Client: This site on a Pseudomonadota (2Fe-2S)-binding protein mixes hydrophobic side chains with exposed backbone and neighbouring acidic and basic residues. How does a nanobody satisfy them all?

Target: MAFTPITPADMAPGTSRFVQHAGAAFLVVRDGDGTLHALDGLCSHALLPLEGARVRRGHVLCPHHGARFEIATGAAKGPPAHCGLRTWPVREKDAMIELDLSA

Starting nanobody: QLQLQESGPGLVKPSETLSLTCTVSGGSSGFRAYFWGWIRQPPGKGLEWIGHIRDSRYTKYNPSLENRVTISVDTSKNQFSLKLSSVTAADTAVYYCARLAFLGVGLFEPDVRGQGTLVTVSS

Folding the sequences together gives this model.
């Protein structure tokens, strides 16, 4: 397990943040109850960034086509989504959000 | 620090399959998060992108090669591979494996590259 700091932990509940680290892209989500989640930042088929994805009751909404993904699992939730998002273990430590990139 | 090393036969007969493996070591945390690619440089020519892959979910190939190329990953060994079928003398080149940094939609550049391995296609 190798947690790496990637972004400051100054995220409000119910928001997402698109983060690039060493050329890889992630979407960090702090849901409405303050729980952190981390997902792939690019759709695997089209490589479209999820920057600006809205957070709605345990889901993120892709700004490009309105596809919905379950935050906790990355699962696509019906059309038009055709691919899920990979998830990454995430924690908050020392005012930073950290991902376990070895998972 | 991250290191990439190409391996495979340096001589391949015409019509056969060129097969290379890239082994990723050091600083390899997050292998599944990154794009891994193959590029080549024929003698006296510029670099040519062959293709790339991430975590078996996304594979994209140069359209001029796509019907002959397969790139695959073995995440348990931190390895990815290139197979290029039906080779001719035009496939003689120095082959490099690389980690590709995302720059924008459809834009990647190698940010870490192997030393390269010469593959000669000859009878």
């Amino acid at each position: 397990m190798a947690f790496t700091p990637i972004t400051p932990a100054d995220m409000a509940p119910g928001t997402s943040r698109f983060v690039q680290h060493a050329g890889a892209a992630f979407l960090v989500v702090r849901d409405g109850d303050g729980t952190l989640h981390a997902l792939d930042g690019l759709c695997s088929h089209a490589l479209l960034p999820l920057e600006g994805a809205r957070v709605r009751r345990g889901h993120v909404l892709c700004p490009h086509h309105g596809a919905r993904f379950e935050i906790a699992t990355g699962a696509a939730k019906g059309p038009p989504a055709h691919c899920g998002l990979r998830t990454w273990p995430v924690r908050e430590k020392d005012a930073m959000i950290e991902l376990d990139l070895s998972a | 620090q991250l290191q990439l090393q190409e391996s495979g036969p340096g001589l391949v007969k015409p019509s056969e399959t060129l097969s290379l493996t890239c082994t990723v070591s050091g600083g390899s945390s997050g292998f599944r998060a990154y794009f891994w690619g193959w590029i080549r440089q024929p003698p006296g020519k510029g670099l040519e992108w062959i293709g790339h892959i991430r975590d078996s979910r996304y594979t994209k190939y140069n359209p001029s090669l796509e019907n002959r190329v397969t790139i695959s990953v073995d995440t348990s060994k931190n390895q990815f591979s290139l197979k290029l079928s039906s080779v001719t003398a035009a496939d003689t080149a120095v082959y490099y494996c690389a980690r590709l940094a995302f720059l924008g939609v459809g834009l990647f550049e190698p940010d870490v590259r192997g030393q390269g391995t010469l593959v000669t296609v000859s009878s």

Consultant: Every structure and effect here is computed, with no experiment to confirm it. Numbering runs sequentially along each chain, without an antibody scheme. Substitutions are always in the binder, and each candidate is built on and compared with the template, the best design so far.

Client: What do Ser29Trp and Phe108Leu do to predicted binding?

Consultant: They leave it about unchanged, so the template stays. In CDR1, tryptophan only grazes the target's Leu101 and Ser102, as serine does. Neither residue at CDR3 position 108 holds a contact.

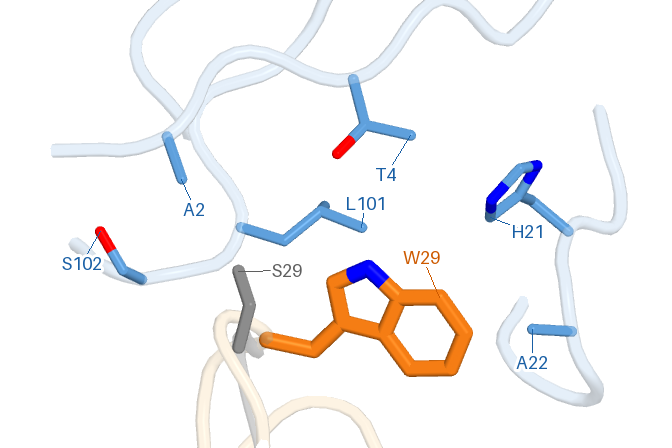
Ser29Trp, with the old side chain gray, the new one orange and target residues, including Leu101 and Ser102, blue. In every panel, a dashed line is a polar contact in that particular model; some don't hold up in repeat predictions, and the text doesn't count them.

Client: What's the outcome of Arg54Asn, Val105Ile and Phe108Tyr?

Consultant: A predicted reduction, so they are dropped. In the template, CDR2's Arg54 forms a salt bridge with target Asp40, and Val105 rests against target Leu48 and Pro49. The candidate cannot be placed reliably, leaving the cause open.

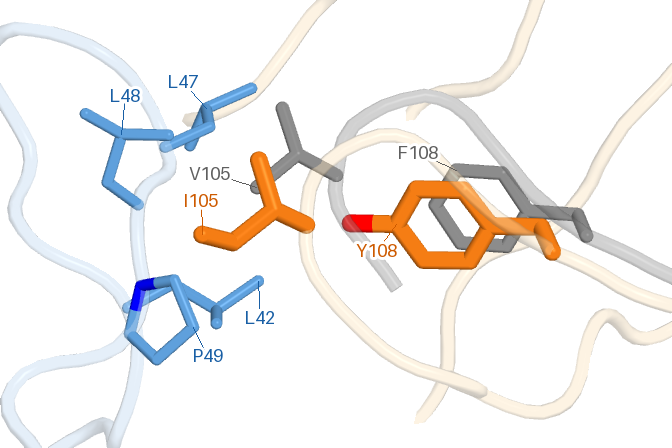
Val105Ile and Phe108Tyr beside target Leu42, Leu47, Leu48 and Pro49.

Client: Is binding preserved with His52Val and Leu103Val?

Consultant: Preserved and improved in the prediction, so both enter the template. The contacts don't explain it: neither position steadily touches the target before or after, and binder Gly30 even loses its backbone hydrogen bond with target Leu101.

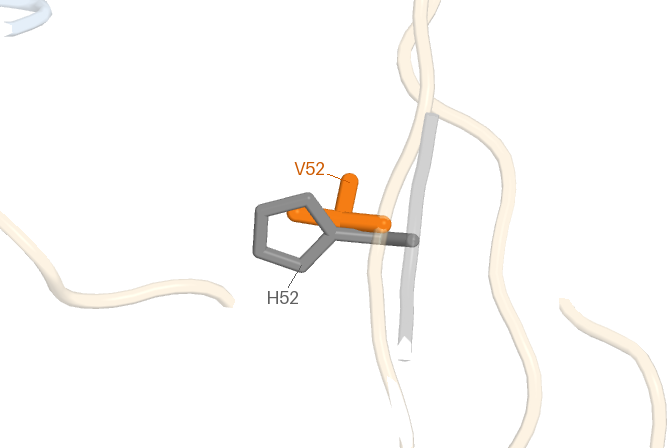
His52Val, with no target residue close enough to draw.

Client: Is Tyr58Val expected to enhance or reduce affinity?

Consultant: Expected to do neither, so tyrosine stays. This CDR2 side chain hydrogen-bonds to target Asp40 and lies against Ser44 and Leu47. Valine keeps only the Leu47 contact, suggesting that the hydroxyl is dispensable.

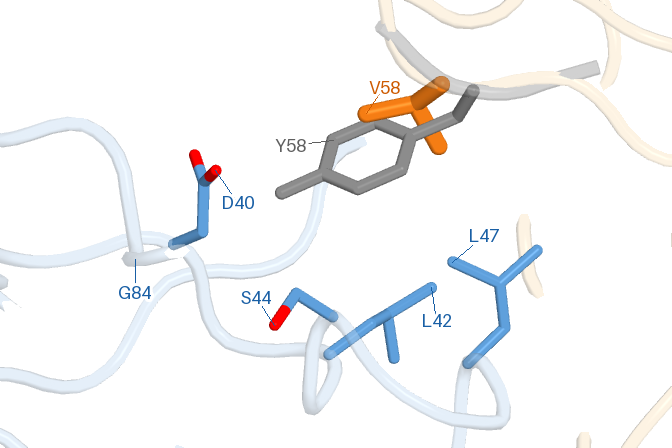
Tyr58Val near target Asp40, Ser44 and Leu47.

Client: Do Gly30His, Arg57Phe and Ala101Gln reduce affinity?

Consultant: Yes, predicted affinity falls sharply, and none is kept. The template's Arg57 hydrogen-bonds to the backbone of target Gly84, which a phenylalanine side chain cannot do, while Gly30 and Ala101 are small residues just brushing the target. Lost bonding or crowding could matter, but no dependable pose emerges.

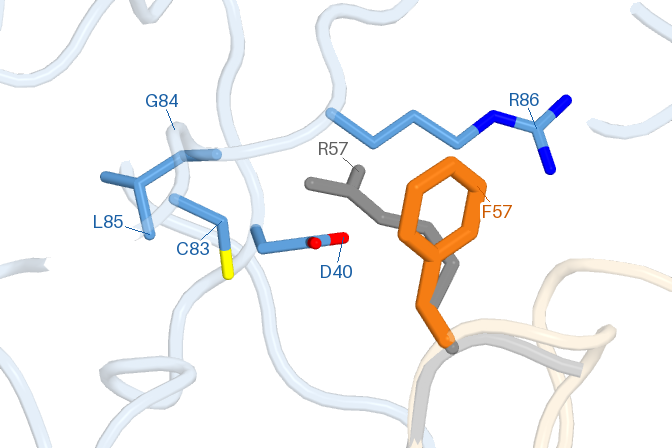
Arg57Phe, laid onto the template's pose, near target Cys83, Gly84 and Arg86.

Client: Is a candidate with Tyr34Leu, Phe35Arg and Phe102Val worse than the template?

Consultant: Yes, it is predicted to be far worse and is discarded. Three aromatic contacts are replaced: Tyr34 on target Ala22 and Ala24, Phe35 on target Leu42, and Phe102 on target Leu42 and Pro49. Arginine plausibly suits that nonpolar surface poorly, though the candidate's placement is too uncertain to tell.

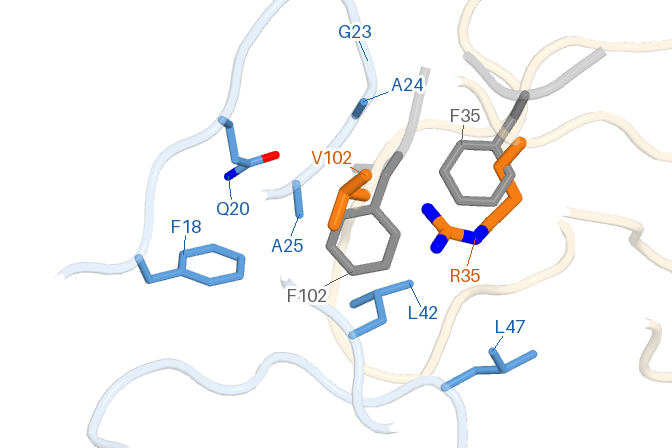
Phe102Val and Phe35Arg near target Phe18, Gln20, Ala24 and Leu42.

Client: What do Arg54Asn and Ala101Val do?

Consultant: They leave modelled binding about the same, and the template stands. Asn54 gives up the salt bridge to target Asp40, while Val101 settles against target Gly23 and binder Arg32 reaches target Trp88 and Ala103. Either the new packing compensates or the bridge contributes little.

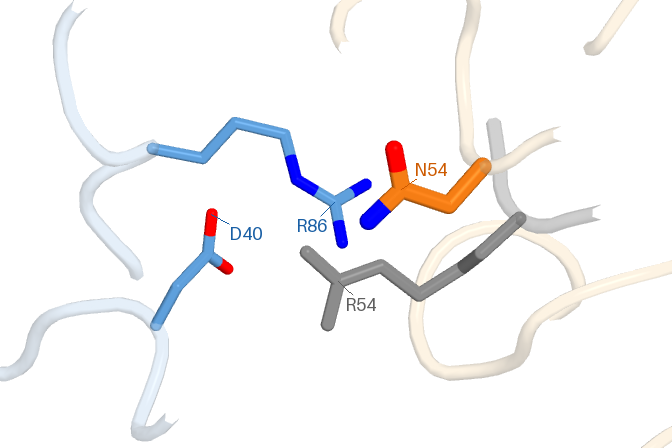
Arg54Asn beside target Asp40 and Arg86.

Client: What's the outcome of Arg32Gln and Arg54Lys?

Consultant: A predicted improvement, and both carry forward. CDR1's Arg32 holds a positive charge close to target Arg86; glutamine keeps the packing and adds a hydrogen bond there. Lys54 retains the bridge to target Asp40. Relief of repulsion is a likely reason, although neither substitution is tested alone.

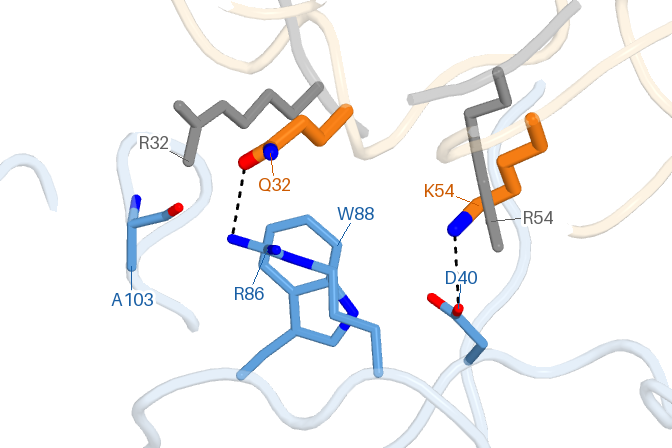
Arg32Gln and Arg54Lys near target Asp40, Arg86 and Trp88.

Client: Is binding preserved with Tyr58Val on this template?

Consultant: Preserved and improved, as modelled, so Val58 is adopted. It keeps tyrosine's packing against target Ser44 and Leu47 without the hydrogen bond to the Gly84 backbone. Binder Asp55 gains packing on target Arg86, and Phe108 on target Leu42, though Gln32 loses its hydrogen bond. This substitution is neutral on the earlier template, so its value apparently depends on the surrounding residues.

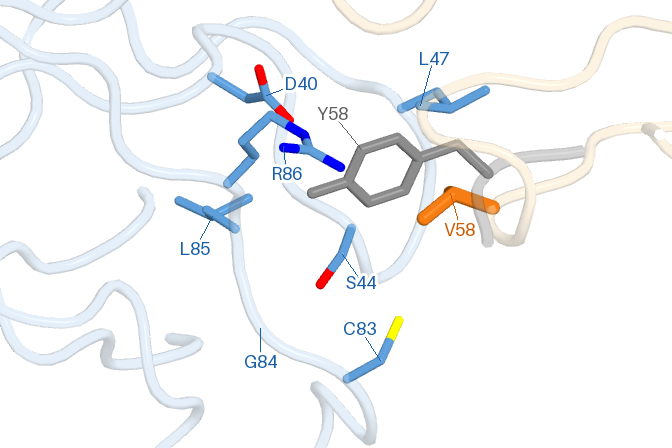
Tyr58Val among target Ser44, Leu47 and Gly84.

Client: Are Phe102Leu and Asp111Thr expected to enhance or reduce affinity?

Consultant: Expected to reduce it, so neither is kept. CDR3's Phe102 nestles against target Phe18, Gln20, Leu42 and Pro49, with a backbone hydrogen bond to Gly23. Here leucine only skims that patch and the bond disappears. Thr111 loses a faint contact with target Ala22.

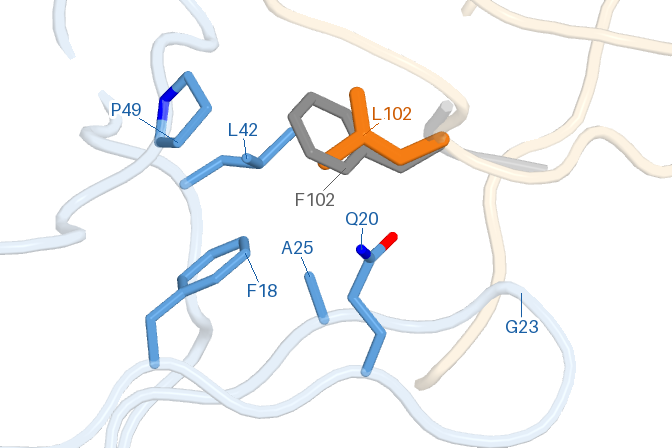
Phe102Leu near target Phe18, Gln20, Leu42 and Pro49.

Client: Do Ala33Val, Tyr34Lys and Val58Tyr reduce affinity?

Consultant: Yes, the computed drop is large, and the template holds. Val33 adds target Leu101 to its Trp88 contact, and Tyr58 hydrogen-bonds to target Asp40 and nearby backbone. However, Lys34 trades packing on target Ala22 and Ala24 for a bond to the Ala22 backbone, and Arg57 loses its bond to target Gly84. New hydrogen bonds evidently guarantee nothing.

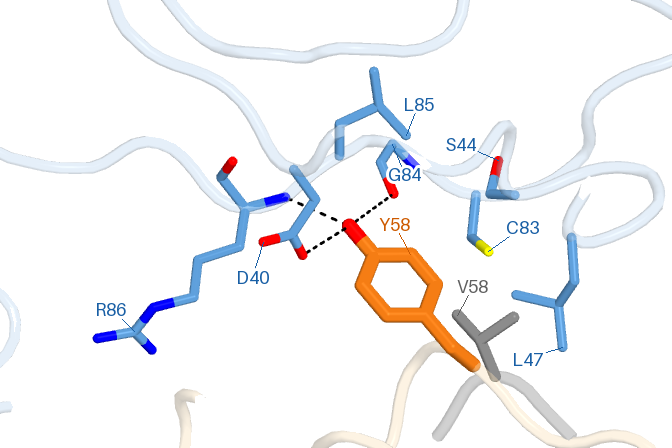
Val58Tyr near target Asp40, Ser44, Leu47 and Gly84.

Client: Is a candidate with Lys54Ser, Asp55Asn and Phe108Thr worse than the template?

Consultant: Yes, far worse by prediction, and it is set aside. It removes the charges that pair with target Asp40 and Arg86, along with the ring touching target Leu42. Without a trustworthy pose, these losses can't be weighed separately.

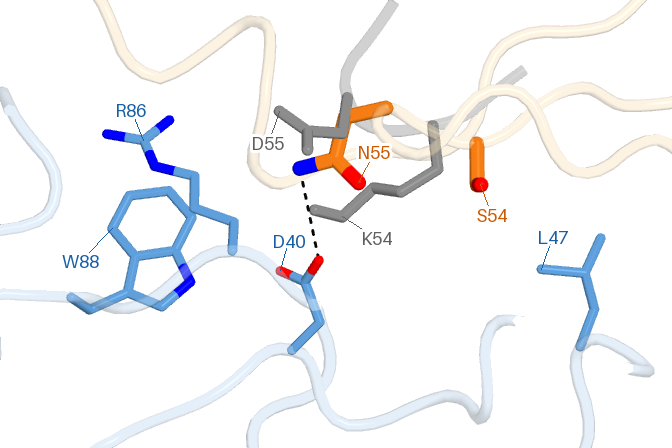
Asp55Asn and Lys54Ser near target Asp40 and Arg86.

Client: What do Phe35Val, Phe102Leu and Leu107Arg do?

Consultant: They enhance predicted binding, and all join the template. Leu102 now packs against target Phe18, Gln20, Leu42 and Pro49. Val35 largely withdraws from target Ala24 and Leu42, position 107 still makes no lasting contact, and Gly30 regains its backbone bond with target Leu101. Perhaps a smaller residue at 35 lets leucine settle, but that is inference.

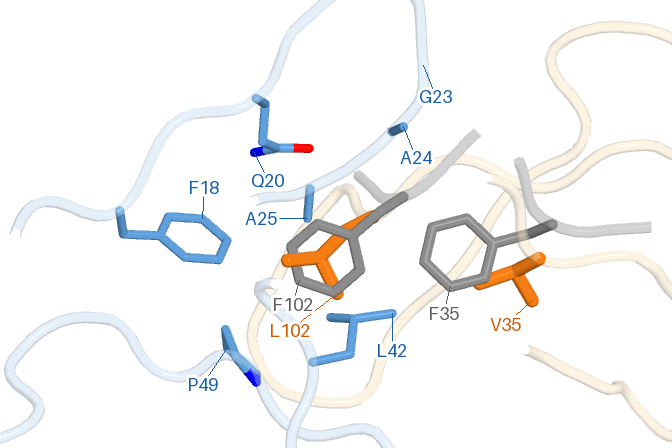
Phe102Leu and Phe35Val near target Phe18, Ala24, Leu42 and Pro49.

Client: What's the outcome of Tyr34Phe, Val105Ala and Phe108Ile?

Consultant: A reduction in modelled binding, so they are dropped. Phe34 keeps tyrosine's contacts with target Gly23 and Ala24, but Ala105 no longer reaches target Pro49, and Ile108 holds target Leu47 while losing Leu42. Thinner hydrophobic coverage by CDR3 seems the likelier cause.

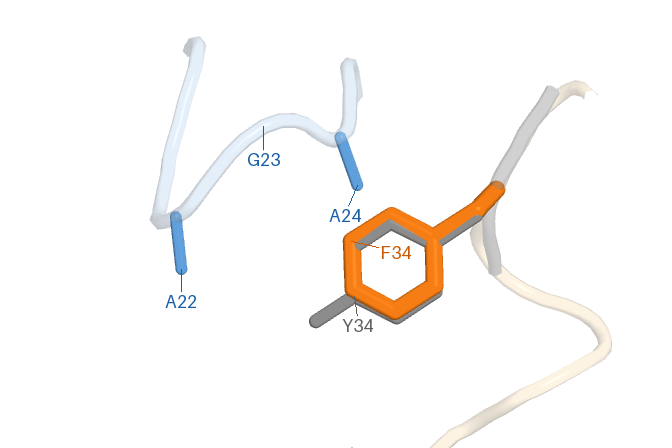
Tyr34Phe beside target Ala22, Gly23 and Ala24.

Client: Is binding preserved with Gln32Ser, Asp55Tyr and Leu102Tyr?

Consultant: No, it is predicted to fall steeply, so none is adopted. Ser32 hydrogen-bonds to target Arg86, and Tyr102 covers the same patch as leucine. But Tyr55 forfeits the salt bridge to target Arg86, while Arg57 releases target Cys83 and Gly84, suggesting that CDR2 loses its grip.

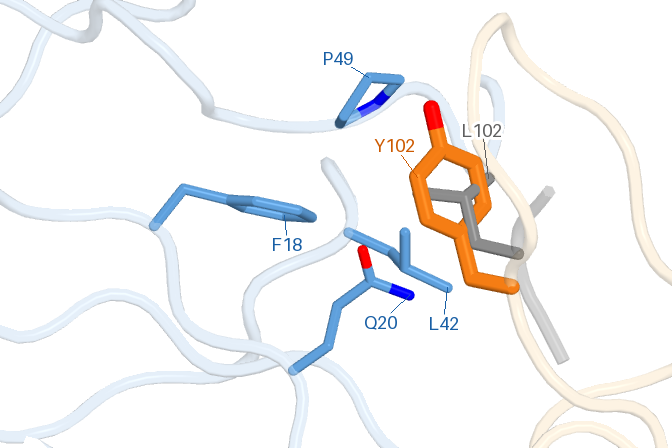
Leu102Tyr among target Phe18, Gln20, Leu42 and Pro49.

Client: Are Gly30Phe, Gln32Ile and Lys54Arg expected to enhance or reduce affinity?

Consultant: Expected to reduce it greatly, so the template stays. Ile32 still touches target Arg86, and Arg54 still pairs with target Asp40. Phe30 swaps the backbone bond to target Leu101 for packing, and Arg57 again leaves target Cys83 and Gly84. Added bulk may shift the loops.

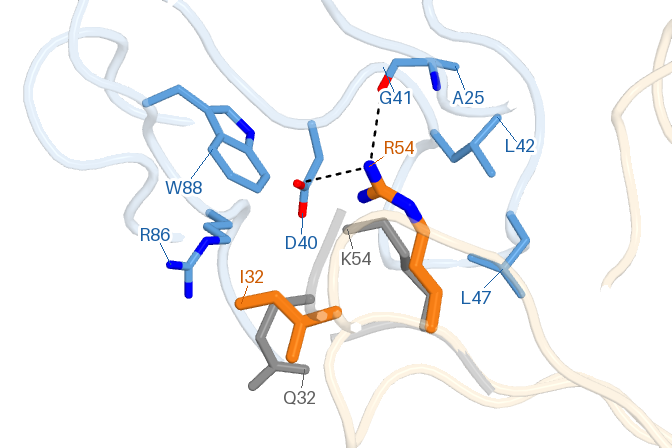
Lys54Arg and Gln32Ile near target Asp40, Leu47 and Arg86.

Client: Do Phe31Trp and Asp55Asn reduce affinity?

Consultant: Yes, they lower predicted affinity and are not kept. Position 31 has no stable contact either way. Asn55 replaces a like-charge approach to target Asp40 with a hydrogen bond, but loses the salt bridge to target Arg86, which appears to be worth more.

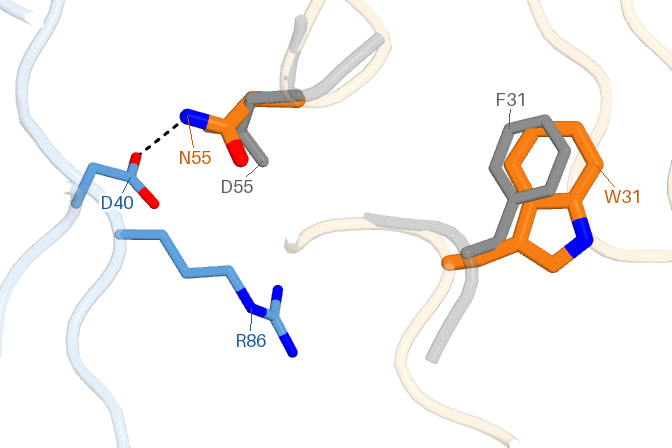
Asp55Asn and Phe31Trp with target Asp40 and Arg86.

Client: Which design is best overall?

Consultant: The template carrying Arg32Gln, Phe35Val, His52Val, Arg54Lys, Tyr58Val, Phe102Leu, Leu103Val and Leu107Arg. It is predicted to bind far better than the start, with a confidently modelled interface.

Its sequence: QLQLQESGPGLVKPSETLSLTCTVSGGSSGFQAYVWGWIRQPPGKGLEWIGVIKDSRVTKYNPSLENRVTISVDTSKNQFSLKLSSVTAADTAVYYCARLALVGVGRFEPDVRGQGTLVTVSS

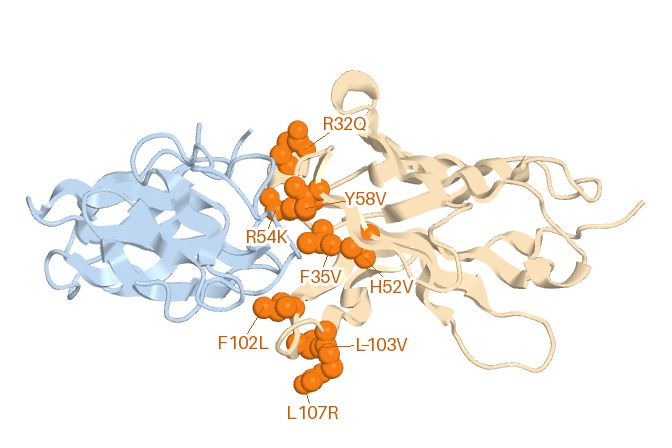
The whole final complex, with the target pale blue, the binder pale orange and side chains that differ from the start as orange spheres.

Client: So what does this target want from a binder?

Consultant: The predictions favor complementary charges in CDR2: Lys54 facing target Asp40, and Asp55 facing target Arg86. Nearby, they favor Arg57 bonding to the target's Gly84 backbone and a compact Val58 against target Ser44 and Leu47.

In CDR1, they favor neutral Gln32 beside target Arg86, Gly30 pairing backbones with target Leu101, small Ala33 on target Trp88, and aromatic Tyr34 over target Gly23 and Ala24. CDR3 supplies hydrophobic cover: Leu102, accompanied by Val35, on the patch around target Phe18, Val105 on target Pro49, and Phe108 on target Leu42 and Leu47.

They disfavor replacing Asp55, adding bulk at 30, placing positive charge at 32, 34 or 35, and shrinking 105 and 108 together. Most of that evidence comes from combined substitutions, so each preference is an inference that may depend on its neighbours.